Designing a minibinder for the transcriptional activator HlyU

The target is the transcriptional activator HlyU from Alphaproteobacteria.

Target sequence: MKTRNPDPSFAAEAACTLLRALASPHRLMMMCALLDRDRSVGELAETLGMRIANVSQHLTLLRKDGLVTARRDGQTVWYAIASPAARELLAALHGIYCTPAAGDVPSSNTRQAPSSDKRPPR

Starting binder sequence: PPPSSASAALYSWIRSQIDDARASGSISDSTDDALETLAWEMDDVFNNGLDDEDELYETLQDFYAQFADIIDDDDD

Predicted structure:
Amino acid sequence: MKTRNPDPSFAAEAACTLLRALASPHRLMMMCALLDRDRSVGELAETLGMRIANVSQHLTLLRKDGLVTARRDGQTVWYAIASPAARELLAALHGIYCTPAAGDVPSSNTRQAPSSDKRPPR
Amino acid sequence: PPPSSASAALYSWIRSQIDDARASGSISDSTDDALETLAWEMDDVFNNGLDDEDELYETLQDFYAQFADIIDDDDD
Repeated sequence: MKTRNPDPSFAAEAACTLLRALASPHRLMMMCALLDRDRSVGELAETLGMRIANVSQHLTLLRKDGLVTARRDGQTVWYAIASPAARELLAALHGIYCTPAAGDVPSSNTRQAPSSDKRPPR
Repeated sequence: PPPSSASAALYSWIRSQIDDARASGSISDSTDDALETLAWEMDDVFNNGLDDEDELYETLQDFYAQFADIIDDDDD
């Protein structure tokens, strides 16, 4: 792909497509979860606390824009990031928003709520 | 837990629509690839067994909407 195009409108269009695709906290978090390894739809849903329908919908949008790719292994579909530009942008956003987390914010995960109701939600 | 007969019927019907379109010989290679991936996602969701039947049924309806969009994108 040529990066030094004399007509910058091609580069702007490509950048806007990427930015539009990532302009959703859910899609952004899903892409970040894919940075370190491939994940299935079910794993993304569990890891991010999202419903499977939402994850599937977002993955379809991301795949349509070329940001992820799917492969089938048995009865499971695995997703991976397919865009080097997306990887670079995600790394930049991480550096901007996740550097010096001031304050004593509790760990982001772990069930610390000692609920006496042991039943999962319906 | 296995899906209800309604969700199983919808899943099978949508799969037949996808399979028919792919067998038609009138779609582009990129559309064929998109339909294959959609079928994979439908199989994955159906086999992973959403506990909520209404959510499973709604998710299958969303897959059919995606199928229609993919077919529409095959136009010039």

All structures and outcomes described here are computed by a structure prediction model, not measured, and real binding may differ.

Trial 1: What does Phe63Ala + Asp73Glu do in the binder's third helix?

Result: The variant is predicted to bind worse than the starting design. It gives up a large aromatic ring and lengthens an acidic side chain. Neither design has a reliable placement on HlyU, so contacts cannot explain the difference, and the start remains the current lead.

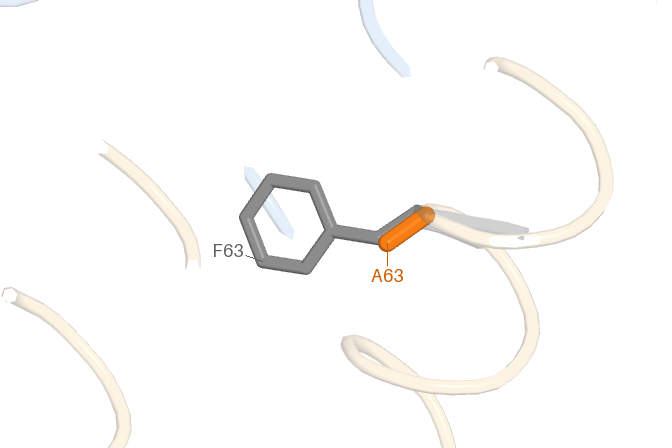
Phe63Ala, with the old binder laid onto the new pose, the old side chain gray and the new one orange; target residues, blue in close-ups, are too distant to be drawn here. Here and below, any dashes link polar atoms that lie close in one sampled model; a bond that most other predictions lack is treated as absent in the text.

Trial 2: How does Thr37Tyr + Asp44Gln + Thr59Ile fare?

Result: The modelled interaction gets weaker, and the mutations are dropped. The second helix gains a ring and loses a negative charge, while the third gains a hydrophobic side chain, but the binder's position stays uncertain.

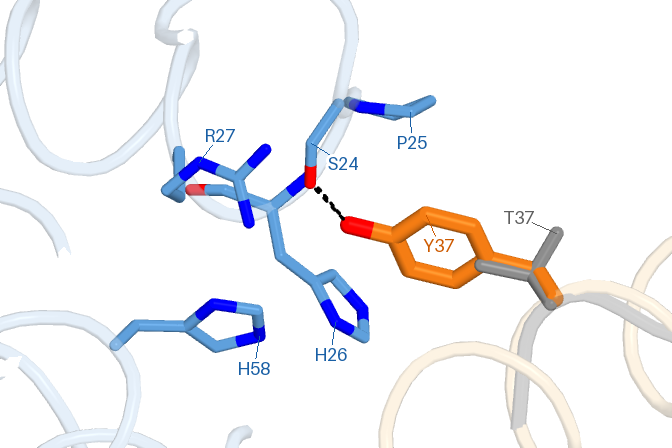
Thr37Tyr, with the old binder overlaid on the new pose, beside target Ser24, Pro25, His26, Arg27 and His58.

Trial 3: What happens with Val45Glu in the second helix?

Result: By the model, this design is less likely to bind, so it is set aside. A small hydrophobic side chain becomes a charged one, with no dependable contacts to interpret before or after.

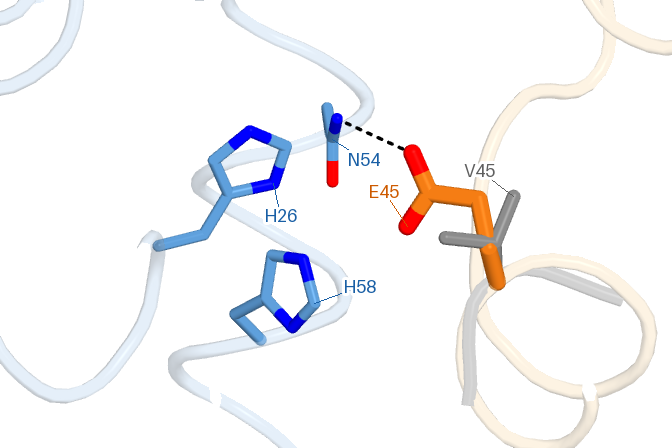
Val45Glu near target His26, Asn54 and His58, with the old binder superimposed on the new pose.

Trial 4: What about Asp44Trp, one position earlier?

Result: Predicted binding is worse, and the aspartate stays. Tryptophan offers a broad surface for burial, but adding it here does not settle the binder on any site.

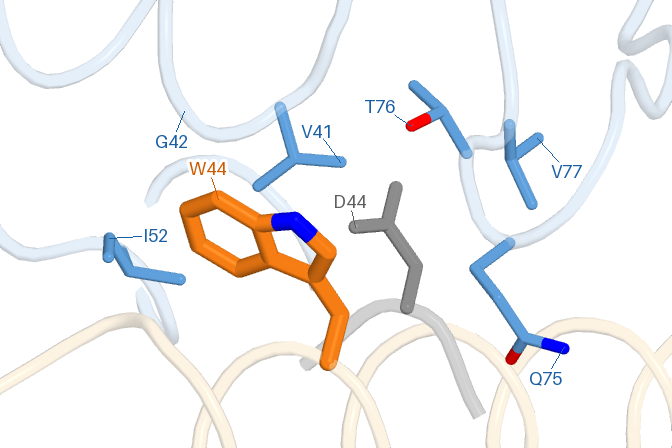
Asp44Trp with target Val41, Gly42, Ile52, Gln75, Thr76 and Val77.

Trial 5: What follows from Asp44Phe + Asn47Asp?

Result: The modelled interaction is weaker than the start's, and the pair is discarded. In effect, it moves a negative charge about a turn along the second helix and leaves a ring in its place. The docking is too uncertain to suggest a cause.

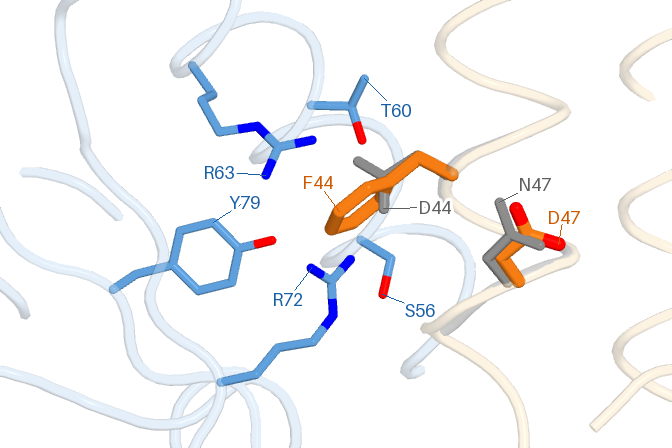
Asp44Phe + Asn47Asp, with the old binder laid onto the new pose, alongside target Ser56, Thr60, Arg63, Arg72 and Tyr79.

Trial 6: How does the design respond to Glu55Asp + Phe63Gln in the third helix?

Result: It is predicted to bind worse, so neither mutation is kept. An acid is shortened and a ring becomes a polar amide, again without a trustworthy placement. Both variants lacking binder Phe63 fall behind, which may mean the ring is useful, though each carries another mutation.

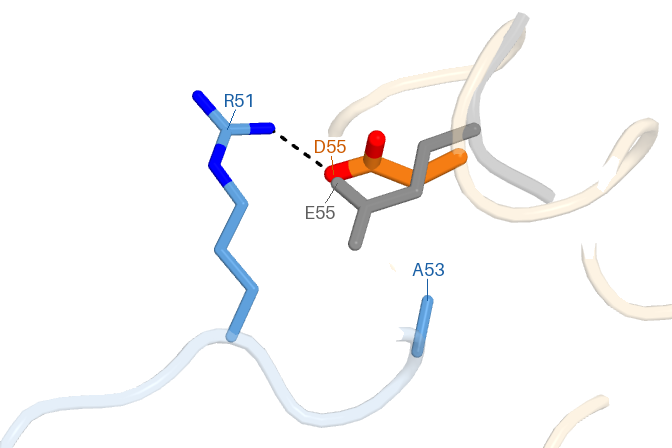
Glu55Asp near target Arg51 and Ala53, with the old binder overlaid on the new pose.

Trial 7: What is the effect of Asp44Pro + Val45His?

Result: The model makes this variant less likely to bind, and the start is still the current lead. Proline lacks the backbone hydrogen that helices rely on and may disturb the second helix, but there is no credible interface against which to check this.

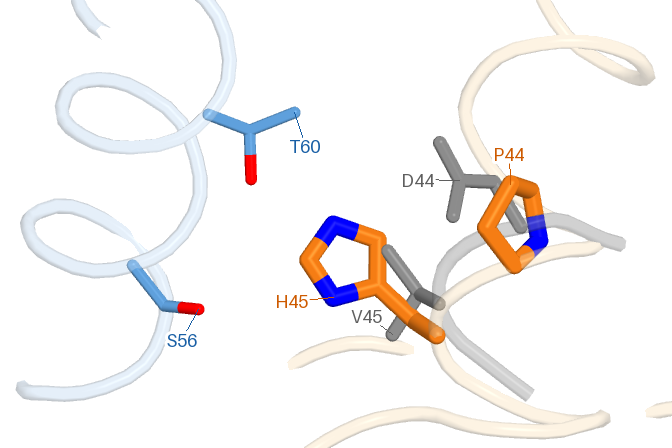
Asp44Pro + Val45His with target Ser56 and Thr60, the old binder superimposed on the new pose.

Trial 8: What does Asp51Leu do in the loop between the second and third helices?

Result: The design is predicted to bind far better and becomes the current lead. The previously unsettled binder now takes a definite position, with its Leu51 resting against target Ile52. Burying aspartate's charge beside a hydrocarbon side chain is costly, whereas leucine is at home there, so this hydrophobic match probably helps anchor the complex.

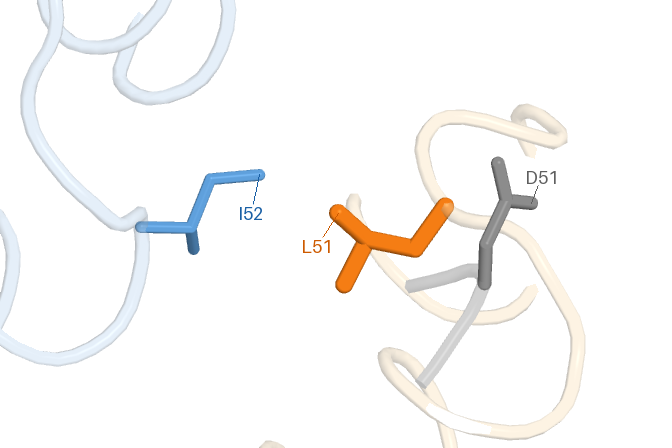
Asp51Leu beside target Ile52.

Trial 9: What comes of adding Asp62Glu + Gln66Leu to the third helix?

Result: The modelled interaction gets much weaker. In the current lead, binder Asp62 lies against target Ala53, while binder Gln66 hydrogen-bonds to target Ser56 and sits against both Ser56 and Gln57. With the longer acid and the nonpolar leucine, the model can no longer place the binder reliably. The pair is rejected, though the trial does not show what either mutation would do alone.

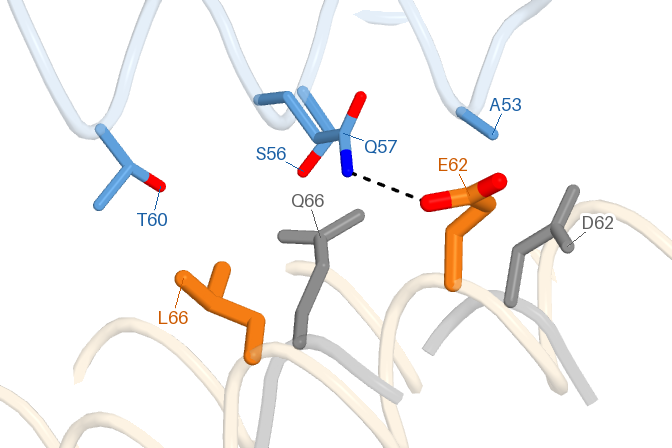
Asp62Glu + Gln66Leu with target Ala53, Ser56, Gln57 and Thr60.

Trial 10: How does Trp40Leu + Asn47Tyr in the second helix compare?

Result: It is far less likely to bind, by the model, and is not kept. Binder Trp40 spreads across target Ala70, Arg71, Arg72 and Val77, all in strands, and binder Asn47 touches target Gln75. After the mutations, the binder has no clear position. Leucine may be too small to replace the flat tryptophan ring, or tyrosine too bulky for the asparagine's spot.

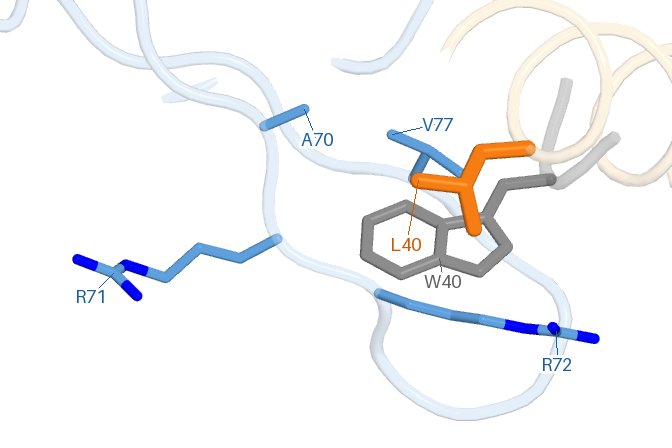
Trp40Leu with target Ala70, Arg71, Arg72 and Val77.

Trial 11: What happens with Thr37Val + Val45Ile + Asp62Glu?

Result: The modelled interaction gets much stronger, and all three mutations join Asp51Leu in the current lead. In the second helix, binder Val37 gives up threonine's hydrogen bond to target Arg63, but stays against that residue and also reaches target Ala70. Binder Ile45 meets target Ile52 as valine did, with a larger side chain. In the third helix, binder Glu62 keeps the contact with target Ala53 and adds a salt bridge to target Arg51, while the unchanged binder Phe63 comes into contact with target Ser56.

Fuller hydrophobic packing and the new charge pair plausibly contribute, but their shares cannot be separated. Asp62Glu is also part of the rejected pair in trial 9, so it does not guarantee a gain.

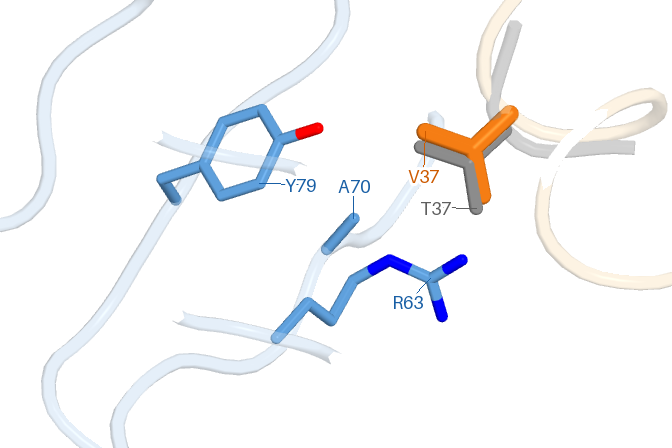
Thr37Val with target Arg63, Ala70 and Tyr79.

Trial 12: What is the effect of Ala34Ser in the second helix?

Result: Predicted binding is about the same, and the current lead stands. Binder Ala34 only grazes target Thr60 and Arg63, and serine does likewise while also brushing target Lys64. The position seems too peripheral for an added hydroxyl to matter.

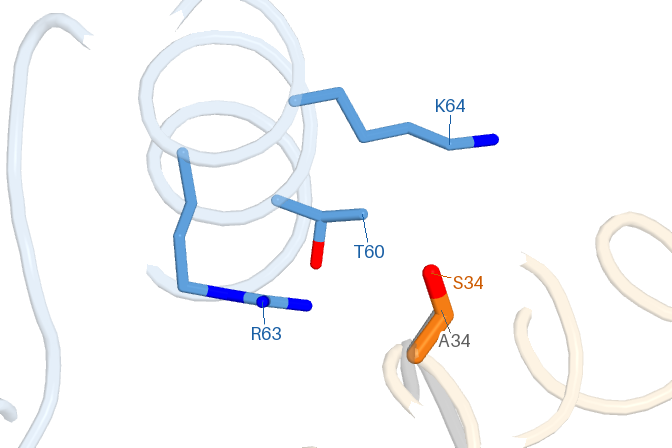
Ala34Ser with target Thr60, Arg63 and Lys64.

Trial 13: How does Asn48Val + Glu62Asn fare?

Result: The variant is predicted to bind far worse and is dropped. In the current lead, binder Asn48, in the second helix, hydrogen-bonds to target Thr76 and the backbone of target Gln75. Binder Glu62 pairs with target Arg51 and touches target Ala53. Valine has no polar group and asparagine no charge, and with both in place the docking becomes unreliable. Losing the salt bridge is a plausible cause, though valine may contribute too.

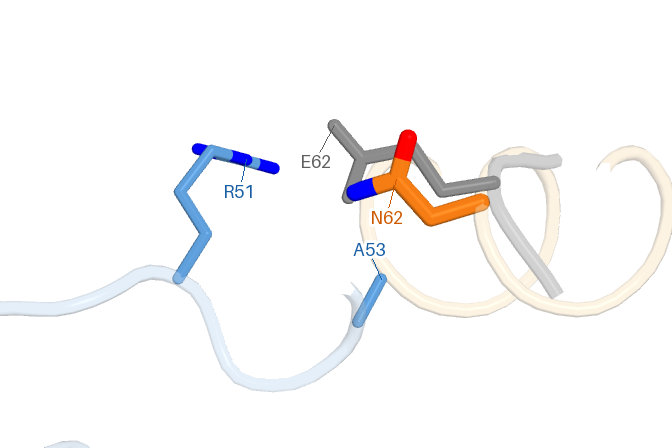
Glu62Asn with target Arg51 and Ala53, the variant laid onto the earlier design's pose.

Trial 14: What does Ser30Gln do early in the second helix?

Result: The modelled interaction is essentially unchanged, so the serine stays. Binder Ser30 only skims target Lys64, and glutamine finds no lasting partner despite its length. There appears to be little here to lose.

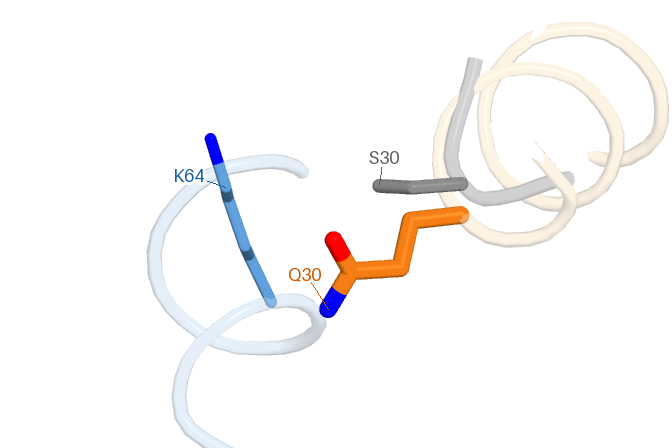
Ser30Gln near target Lys64.

Trial 15: What follows from Phe63Tyr + Gln66Leu in the third helix?

Result: This design is more likely to bind, by the model, and becomes the current lead. Binder Tyr63 preserves the ring's contacts with target Ile52, Ala53 and Ser56 and adds a hydrogen bond to Ser56. Binder Leu66 still lies against target Ser56 and Gln57, but gives up glutamine's hydrogen bonds to Ser56 and the Ala53 backbone. Elsewhere, binder Glu58 settles against target Arg51, and binder Asn48 loses its hydrogen bonds to target Gln75 and Thr76, which suggests they are dispensable.

Tyrosine may take over as the polar partner of target Ser56, making leucine acceptable here in a way it is not in trial 9. That is an inference, since the two designs also differ elsewhere.

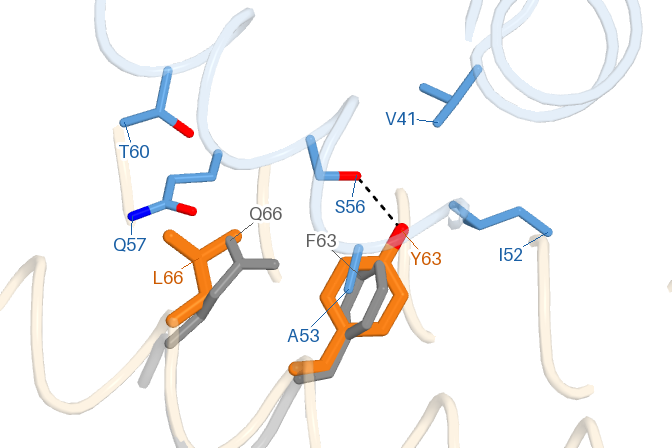
Phe63Tyr + Gln66Leu with target Val41, Ile52, Ala53, Ser56, Gln57 and Thr60.

Trial 16: What about Ala34Ser + Asp76Gln?

Result: The design is about as likely to bind as the current lead, by the model, and neither mutation is adopted. Binder Ser34 again adds a faint touch on target Lys64 to alanine's light contacts with target Thr60 and Arg63. Position 76, at the binder's tail, has no consistent target contact as either residue.

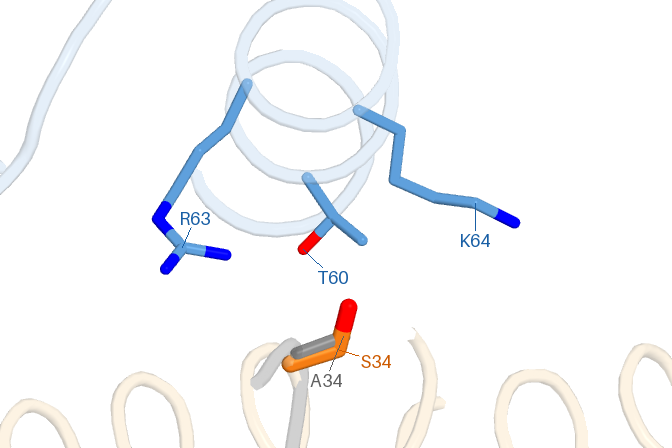
Ala34Ser beside target Thr60, Arg63 and Lys64.

Which design is best overall? It is the one from trial 15, carrying Thr37Val + Val45Ile + Asp51Leu + Asp62Glu + Phe63Tyr + Gln66Leu. It is predicted to bind far better than the start, through a confidently modelled interface.

Final binder sequence: PPPSSASAALYSWIRSQIDDARASGSISDSTDDALEVLAWEMDDIFNNGLLDEDELYETLQEYYALFADIIDDDDD

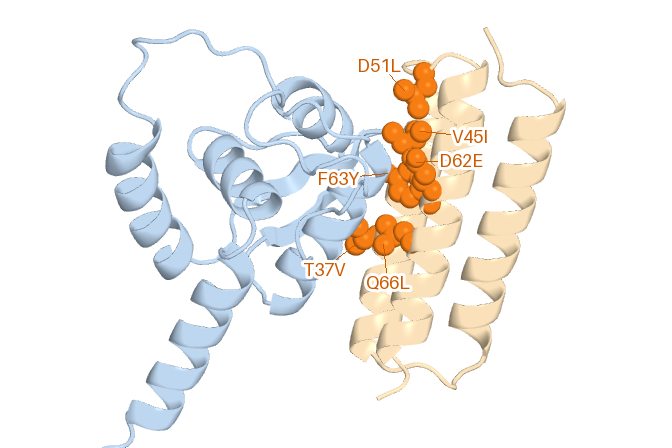
The whole final complex, with the target pale blue, the binder pale orange and the side chains that differ from the start as orange spheres.

What does HlyU want from a binder? The predictions favor hydrophobic cover for target Ile52, supplied by binder Leu51 together with Ile45, Thr59 and Tyr63. Leucine at 51 has the clearest support, because it brings a large predicted gain on its own. Along the same target helix, the favored combination is an aromatic ring at binder position 63 that can hydrogen-bond to target Ser56, leucine at 66 against target Ser56 and Gln57, and isoleucine at 70 against target Thr60.

Toward the target's strands, the modelled interface uses a small hydrophobic side chain at binder position 37, against target Arg63 and Ala70, and the broad ring of binder Trp40 over target Ala70, Arg71 and Arg72. Binder Glu41 hydrogen-bonds to target Ser56 and Tyr79, and binder Asp44 to the backbone of target Val77. Binder acids also meet the target's positive charges: Glu58 and Glu62 pair with target Arg51, Asp43 with target Arg72, and Asp73 with target Lys64. None of these roles is tested by a single mutation in a well-placed binder.

The predictions argue against aspartate at binder position 51. More tentatively, since the evidence comes from paired mutations, they argue against shrinking Trp40, removing the charge at 62, or placing leucine at 66 without tyrosine at 63. Every replacement tried for binder Asp44, polar residues at 45 and loss of the ring at 63 also accompany weaker predicted binding, though only in designs with uncertain placement. The mutations tried at binder positions 30, 34 and 76 make little predicted difference.